Researcher: The target is a DUF433 domain-containing protein from Cyanobacteriota: MNKRTQLLEVIAALPEELVDQALNYVQMLQHPIQITPGVCGGQARIRNTRIPLWTLVSYRQQGAPDEELLANYPGLTAEDLSAAWHYYEQNPEQIDQEIAQDDLV

The starting binder is a nanobody: EVQLVESGGGLVQPGGSLTLSCAASGFTVSNQFMAWYRQAPGKKRELVAGIRFGDRTFYMDSVKGRFTISRDNAKNSVYLQMNSLRAEDTAVYYCARVYLSIPDPKKHHHWGQGTLVTVSS

The predicted pose of the binder on its target:
Amino acid sequence: MNKRTQLLEVIAALPEELVDQALNYVQMLQHPIQITPGVCGGQARIRNTRIPLWTLVSYRQQGAPDEELLANYPGLTAEDLSAAWHYYEQNPEQIDQEIAQDDLV
Amino acid sequence: EVQLVESGGGLVQPGGSLTLSCAASGFTVSNQFMAWYRQAPGKKRELVAGIRFGDRTFYMDSVKGRFTISRDNAKNSVYLQMNSLRAEDTAVYYCARVYLSIPDPKKHHHWGQGTLVTVSS
């Protein structure tokens, strides 16, 4: 039995009370950058963390290398950072504006 | 010590133009994230435009096509060219450097006293 078929069988047998958690986990695997109303002010974030992309992008542009970011954010991976940089390349104006917003508003 | 001094504000009629200047000291503006903000009476301060390293710019929708942000590294200054001014552009305008501390990620804006722009008949 291949892994895809095994996964489908496991999901089909999943108790209904666990379906939302499983769906959220699968969505995070497919889309490591999440936008959820009420989390981080609705700003883009890394997976299920509360780390906004704009924070990581701002640090990188101030000269922080990936190694420093990974050291300061336990639980982030190099793949998380790659996904963040790719998201920024596709959404630069969104993230630039988030970096520049005055927190006093 | 970081200082930012805005100038160039004044009274102008609707449809008119002004150029705001922001002179920086204590750091160089080259490759810095610099932005203009404004605060109308009784309202919260709002972002207007920004300029990033590589001179990439962005503008809020309310000013796109009318305002232009630029910098002059030799004069260590940032500018906001404002064209086709409207009454709703009336505000005190502030220049800032956007900086984020590590490891405590607080945005660290340095503000001057601002420069008043009044758009009125």

Where do they meet?

Modeller: Mainly at target helices spanning W54 to N72 and Y88 to A100, plus the following loop. Numbering runs sequentially along each chain, without an antibody scheme. Binder L100, in CDR3, lies against target W54, T55, S58 and Y59. Binder F33 and F58 cover the helix around target D96 and A100, while binder R45, R52, K64 and K107 form salt bridges. Every structure and outcome here comes from a prediction, with nothing measured in a lab.

Researcher: What does swapping L100M+S101G in the binder do to engagement?

Modeller: Predicted engagement is about the same, so the start remains the running best. Methionine, also hydrophobic, covers the same target patch as leucine. The hydrogen bonds to target Q62 and Y59 use the binder's backbone and survive both swaps.

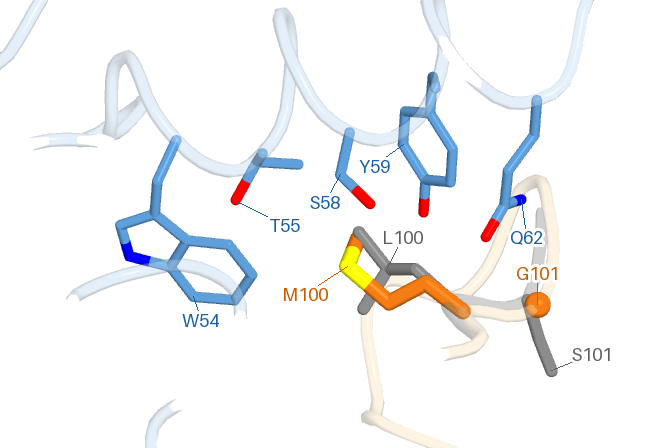
L100M+S101G beside target W54, T55, S58, Y59 and Q62, with old side chains gray, new ones orange and target residues blue. Each close-up shows one of several predicted models, with close polar atoms joined by dashes; the text goes by what most predictions agree on, which may be fewer bonds.

Researcher: True or false: R52Y+L100N binds less tightly than the running best.

Modeller: True, as modelled, and the variant cannot be placed reliably. Tyrosine cannot keep arginine's salt bridge to target D96, and polar asparagine seems ill suited to the patch around target W54. Either could be responsible.

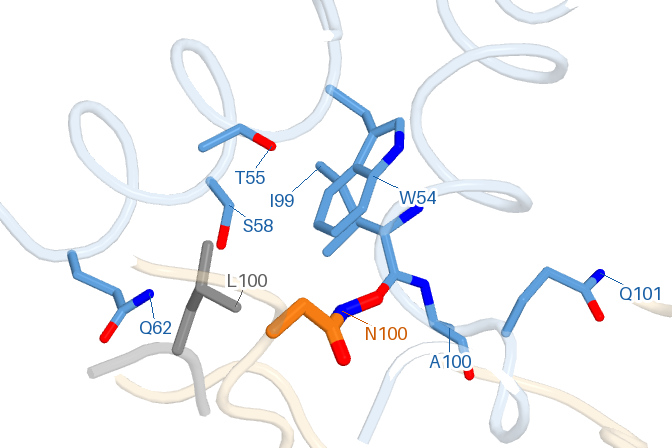
L100N beside target W54, T55, S58 and Q62.

Researcher: True or false: F33D+Y59M strengthens binding.

Modeller: False; predicted binding weakens, leaving the pose uncertain. Binder F33 rests against target D96, I99 and A100, whereas binder Y59 only grazes the target. Putting aspartate near an acid plausibly hurts, though the swaps are not separated.

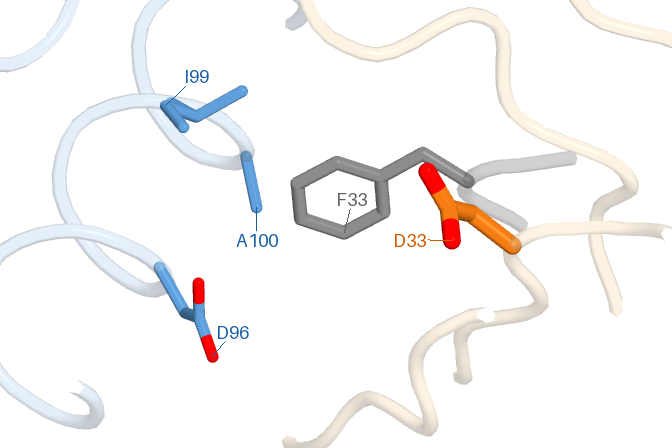
F33D beside target D96, I99 and A100.

Researcher: Does Y99F+S101D reduce the binder's hold?

Modeller: No, the computed hold is about equal, and neither swap is kept. Their respective contacts with target Q62 and Y59 fade, while binder D104 gains a backbone hydrogen bond to target Y59, perhaps compensating.

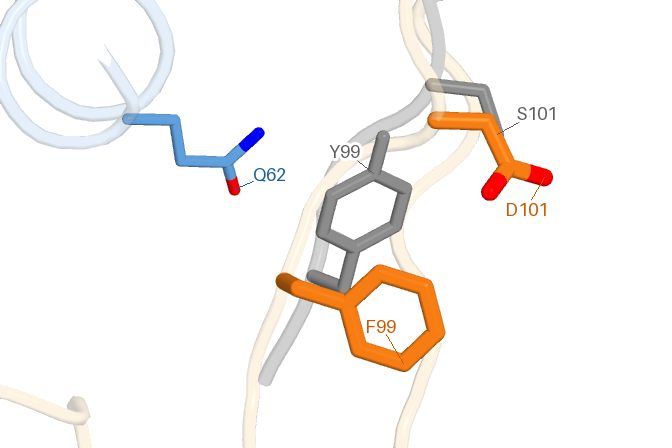
Y99F+S101D beside target Q62.

Researcher: Is R56G affinity-enhancing, affinity-reducing or affinity-neutral?

Modeller: Neutral in the prediction, so binder R56 stays. It only brushes target Y88, P92 and D96, so there may be little to lose. Glycine makes no lasting contact, and binder F53 picks up target Q62.

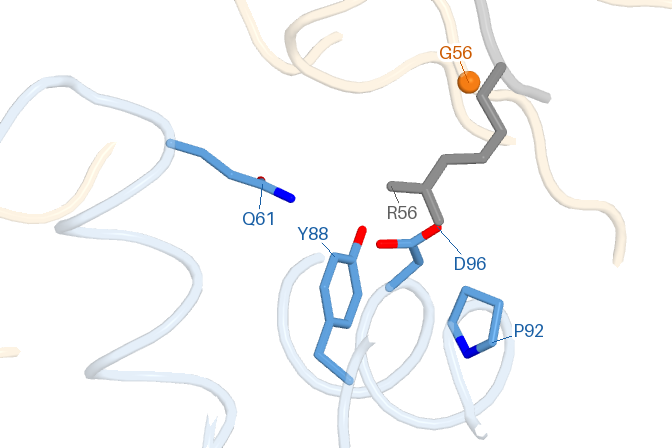
R56G beside target Q61, Y88, P92 and D96.

Researcher: Does F53P gain or lose affinity against the running best?

Modeller: It gains predicted affinity and becomes the running best. Proline touches target Q61, as phenylalanine does. Binder H109 gains a hydrogen bond to target A100's backbone, while binder Y37 loses its packing against that alanine. Proline's restricted backbone may settle CDR2 favorably, since the local contact explains little.

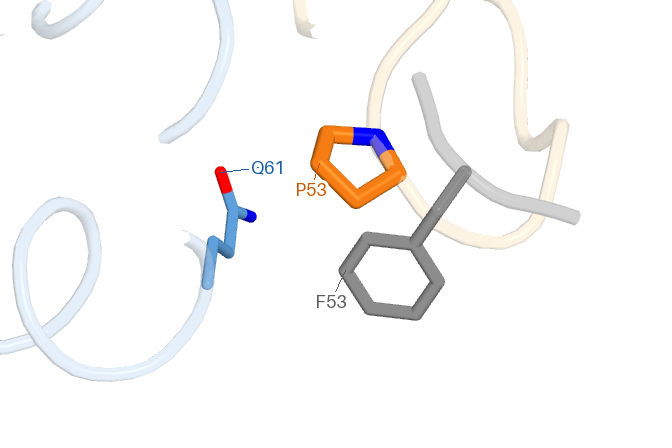
F53P beside target Q61.

Researcher: With P53 carried forward, what does N31G do to engagement?

Modeller: No real change is expected, and it is not adopted. Neither residue makes sustained contact with the target from this CDR1 position.

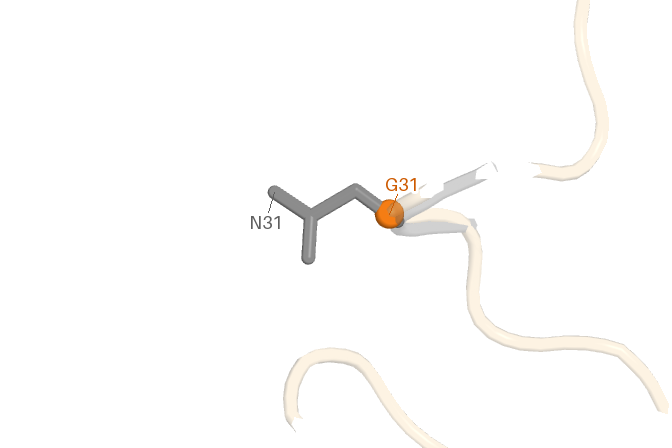
N31G, with no target residue near enough to draw.

Researcher: True or false: F58H binds less tightly than the running best.

Modeller: True, in the prediction, and no dependable pose emerges. Binder F58, in CDR2, spans target E93, D96, Q97 and A100. The smaller, more polar histidine probably covers that helix face less well.

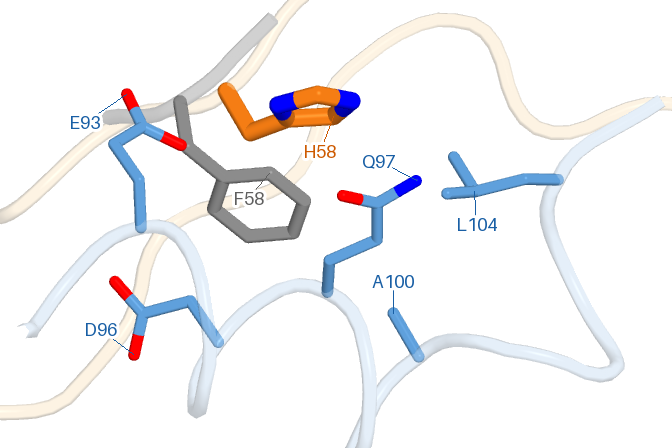
F58H beside target E93, D96, Q97 and A100.

Researcher: True or false: P53L+F58T strengthens binding.

Modeller: False; modelled binding is far weaker, with placement unresolved. This step removes both proline's constraint beside target Q61 and the aromatic ring over target Q97. Both losses may matter.

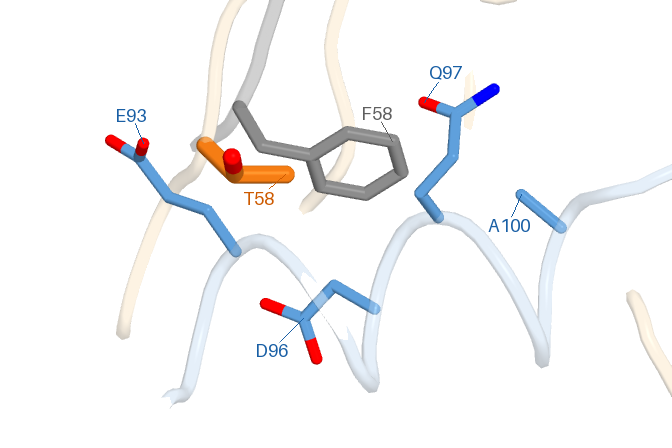
F58T beside target E93, D96, Q97 and A100.

Researcher: Does F33W+S101G reduce the hold?

Modeller: Yes, the predicted hold is reduced, and the pose is doubtful. Tryptophan may be too bulky where binder F33 meets target D96, I99 and A100. S101G is tolerated in the first step, but with a different partner swap, so it cannot be cleared.

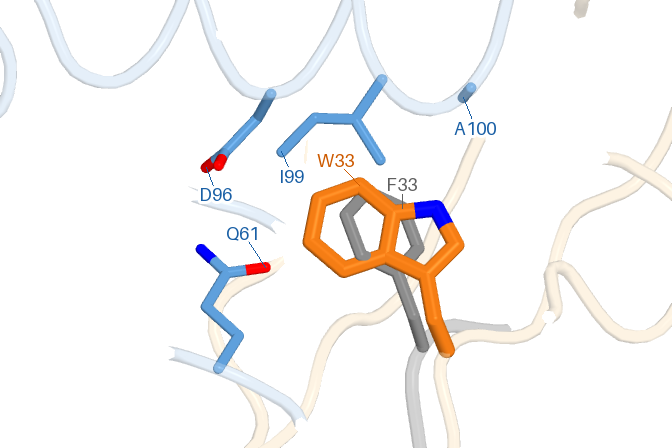
F33W beside target Q61, D96, I99 and A100.

Researcher: How would you categorize I102L+H109Y for affinity?

Modeller: Enhancing, as computed, and the pair joins P53 in the running best. Binder I102 touches target Y59; leucine, branching farther from the backbone, also reaches target E68 and N72. Binder Y109 hydrogen-bonds to the target backbone at Q101, where histidine uses A100. Elsewhere, binder R56 gains a salt bridge to target E89 and binder K44 meets target V105, while binder V98 loses its packing. Neither swap can take sole credit.

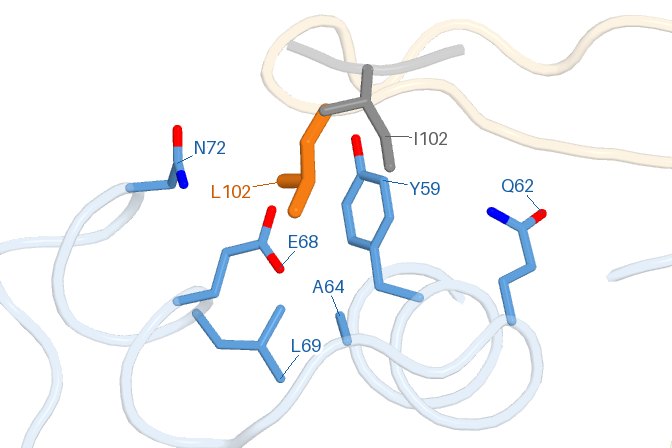
I102L beside target Y59, E68, L69 and N72.

Researcher: Does F58I gain or lose affinity on that background?

Modeller: It loses a great deal of predicted affinity and has no trustworthy pose. Isoleucine is hydrophobic too, which suggests that target D96, Q97 and A100 favor phenylalanine's broad, flat shape.

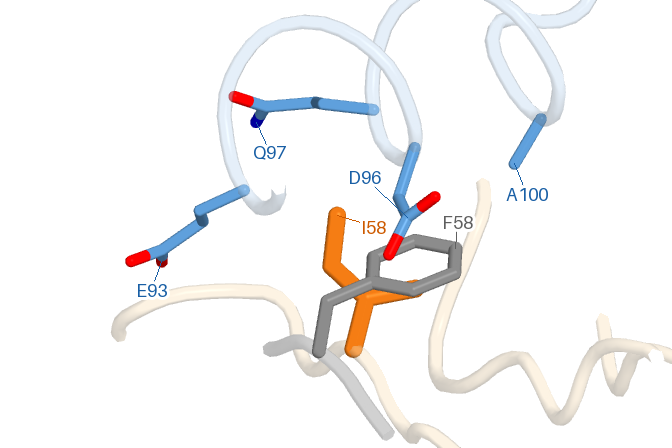
F58I beside target E93, D96, Q97 and A100.

Researcher: Predict the consequence of L102H for engagement.

Modeller: Much weaker engagement is expected, with no clear placement. Leucine lies against target Y59, E68 and N72, and a rigid, polar ring probably fits there poorly despite the polar neighbors.

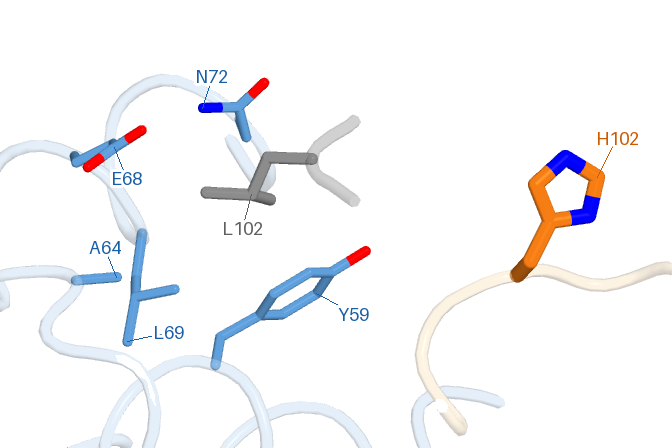
L102H laid onto the earlier design's pose, beside target Y59, E68 and N72.

Researcher: True or false: R52Y+L102Y binds less tightly than the running best.

Modeller: True, as modelled. Binder position 52 trades a hydrogen bond to target Y88 for one to target D96. Binder Y102 hydrogen-bonds to target N72 but loses target E68. Binder F33, Y37 and K44 also lose contacts, and binder D61 approaches the like-charged target E93. These costs may outweigh the new bonds.

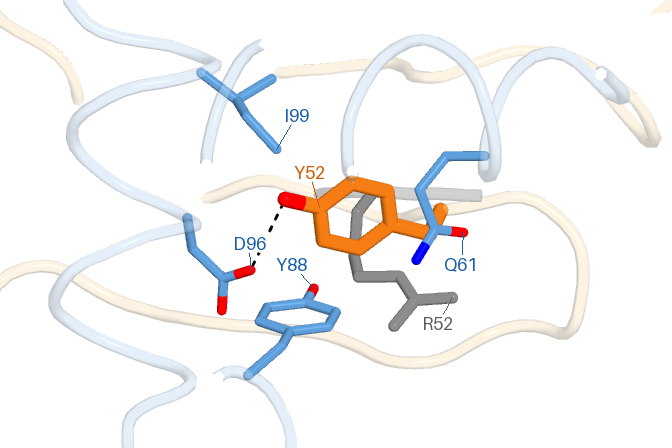
R52Y beside target Q61, Y88, D96 and I99.

Researcher: True or false: F58H+D104Y strengthens binding.

Modeller: False; computed binding falls sharply, and the pose is unreliable. F58H is already unfavorable alone on an earlier background. Replacing binder D104, whose backbone bonds to target Y59, may also disturb CDR3, but its share is unknown.

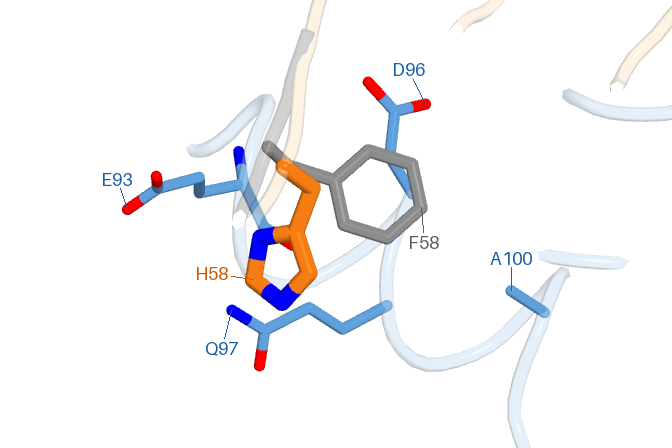
F58H laid onto the earlier design's pose, beside target E93, D96, Q97 and A100.

Researcher: Does R52T+P105G reduce the hold?

Modeller: No, the predicted hold becomes firmer, and both swaps are kept. Threonine retains contact with target D96 while giving up target Q61 and Y88. Binder P105 only skims the target, whereas glycine makes a backbone hydrogen bond to target Y59. Binder K44 loses target V105. A more flexible CDR3 or a compact residue in CDR2 could help; this step does not distinguish them.

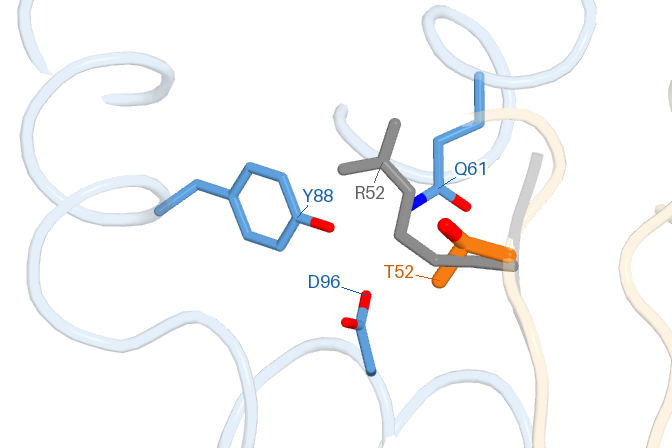
R52T beside target Q61, Y88 and D96.

Researcher: Which design is best overall?

Modeller: The one carrying R52T+F53P+I102L+P105G+H109Y: EVQLVESGGGLVQPGGSLTLSCAASGFTVSNQFMAWYRQAPGKKRELVAGITPGDRTFYMDSVKGRFTISRDNAKNSVYLQMNSLRAEDTAVYYCARVYLSLPDGKKHYHWGQGTLVTVSS

Its predicted binding is far better than the start's, with moderate confidence in the interface.

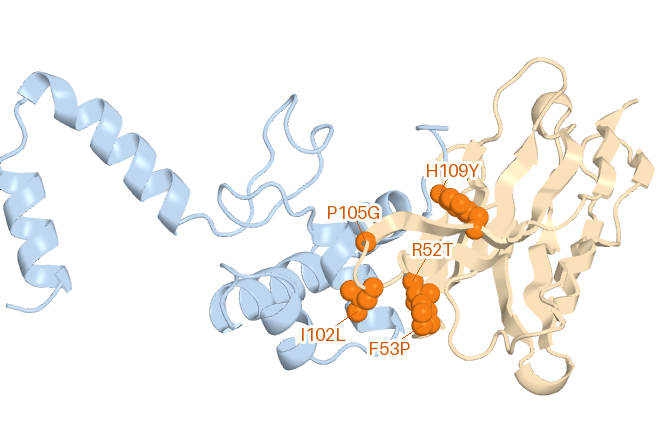
The final complex, with the target pale blue, the binder pale orange and side chains that differ from the start as orange spheres.

Researcher: What does this target want from a binder?

Modeller: The predictions favor phenylalanines at binder 33 and 58 against the target helix around D96 and A100. Around target Y59, they favor leucine at binder 102 and a hydrophobic residue at binder 100, leucine or perhaps methionine, supported by CDR3 backbone hydrogen bonds. Binder P53 helps alone, while L102 with Y109 and T52 with G105 help as pairs. Binder R45 and K64 pair with target D102 and E93, and binder K107 bonds to the target backbone, though no swap tests these.

The predictions disfavor histidine or isoleucine at binder 58 and histidine at binder 102. On the weaker evidence of paired swaps, they also disfavor aspartate or tryptophan at binder 33, threonine at 58, asparagine at 100, and tyrosine at 52 or 102.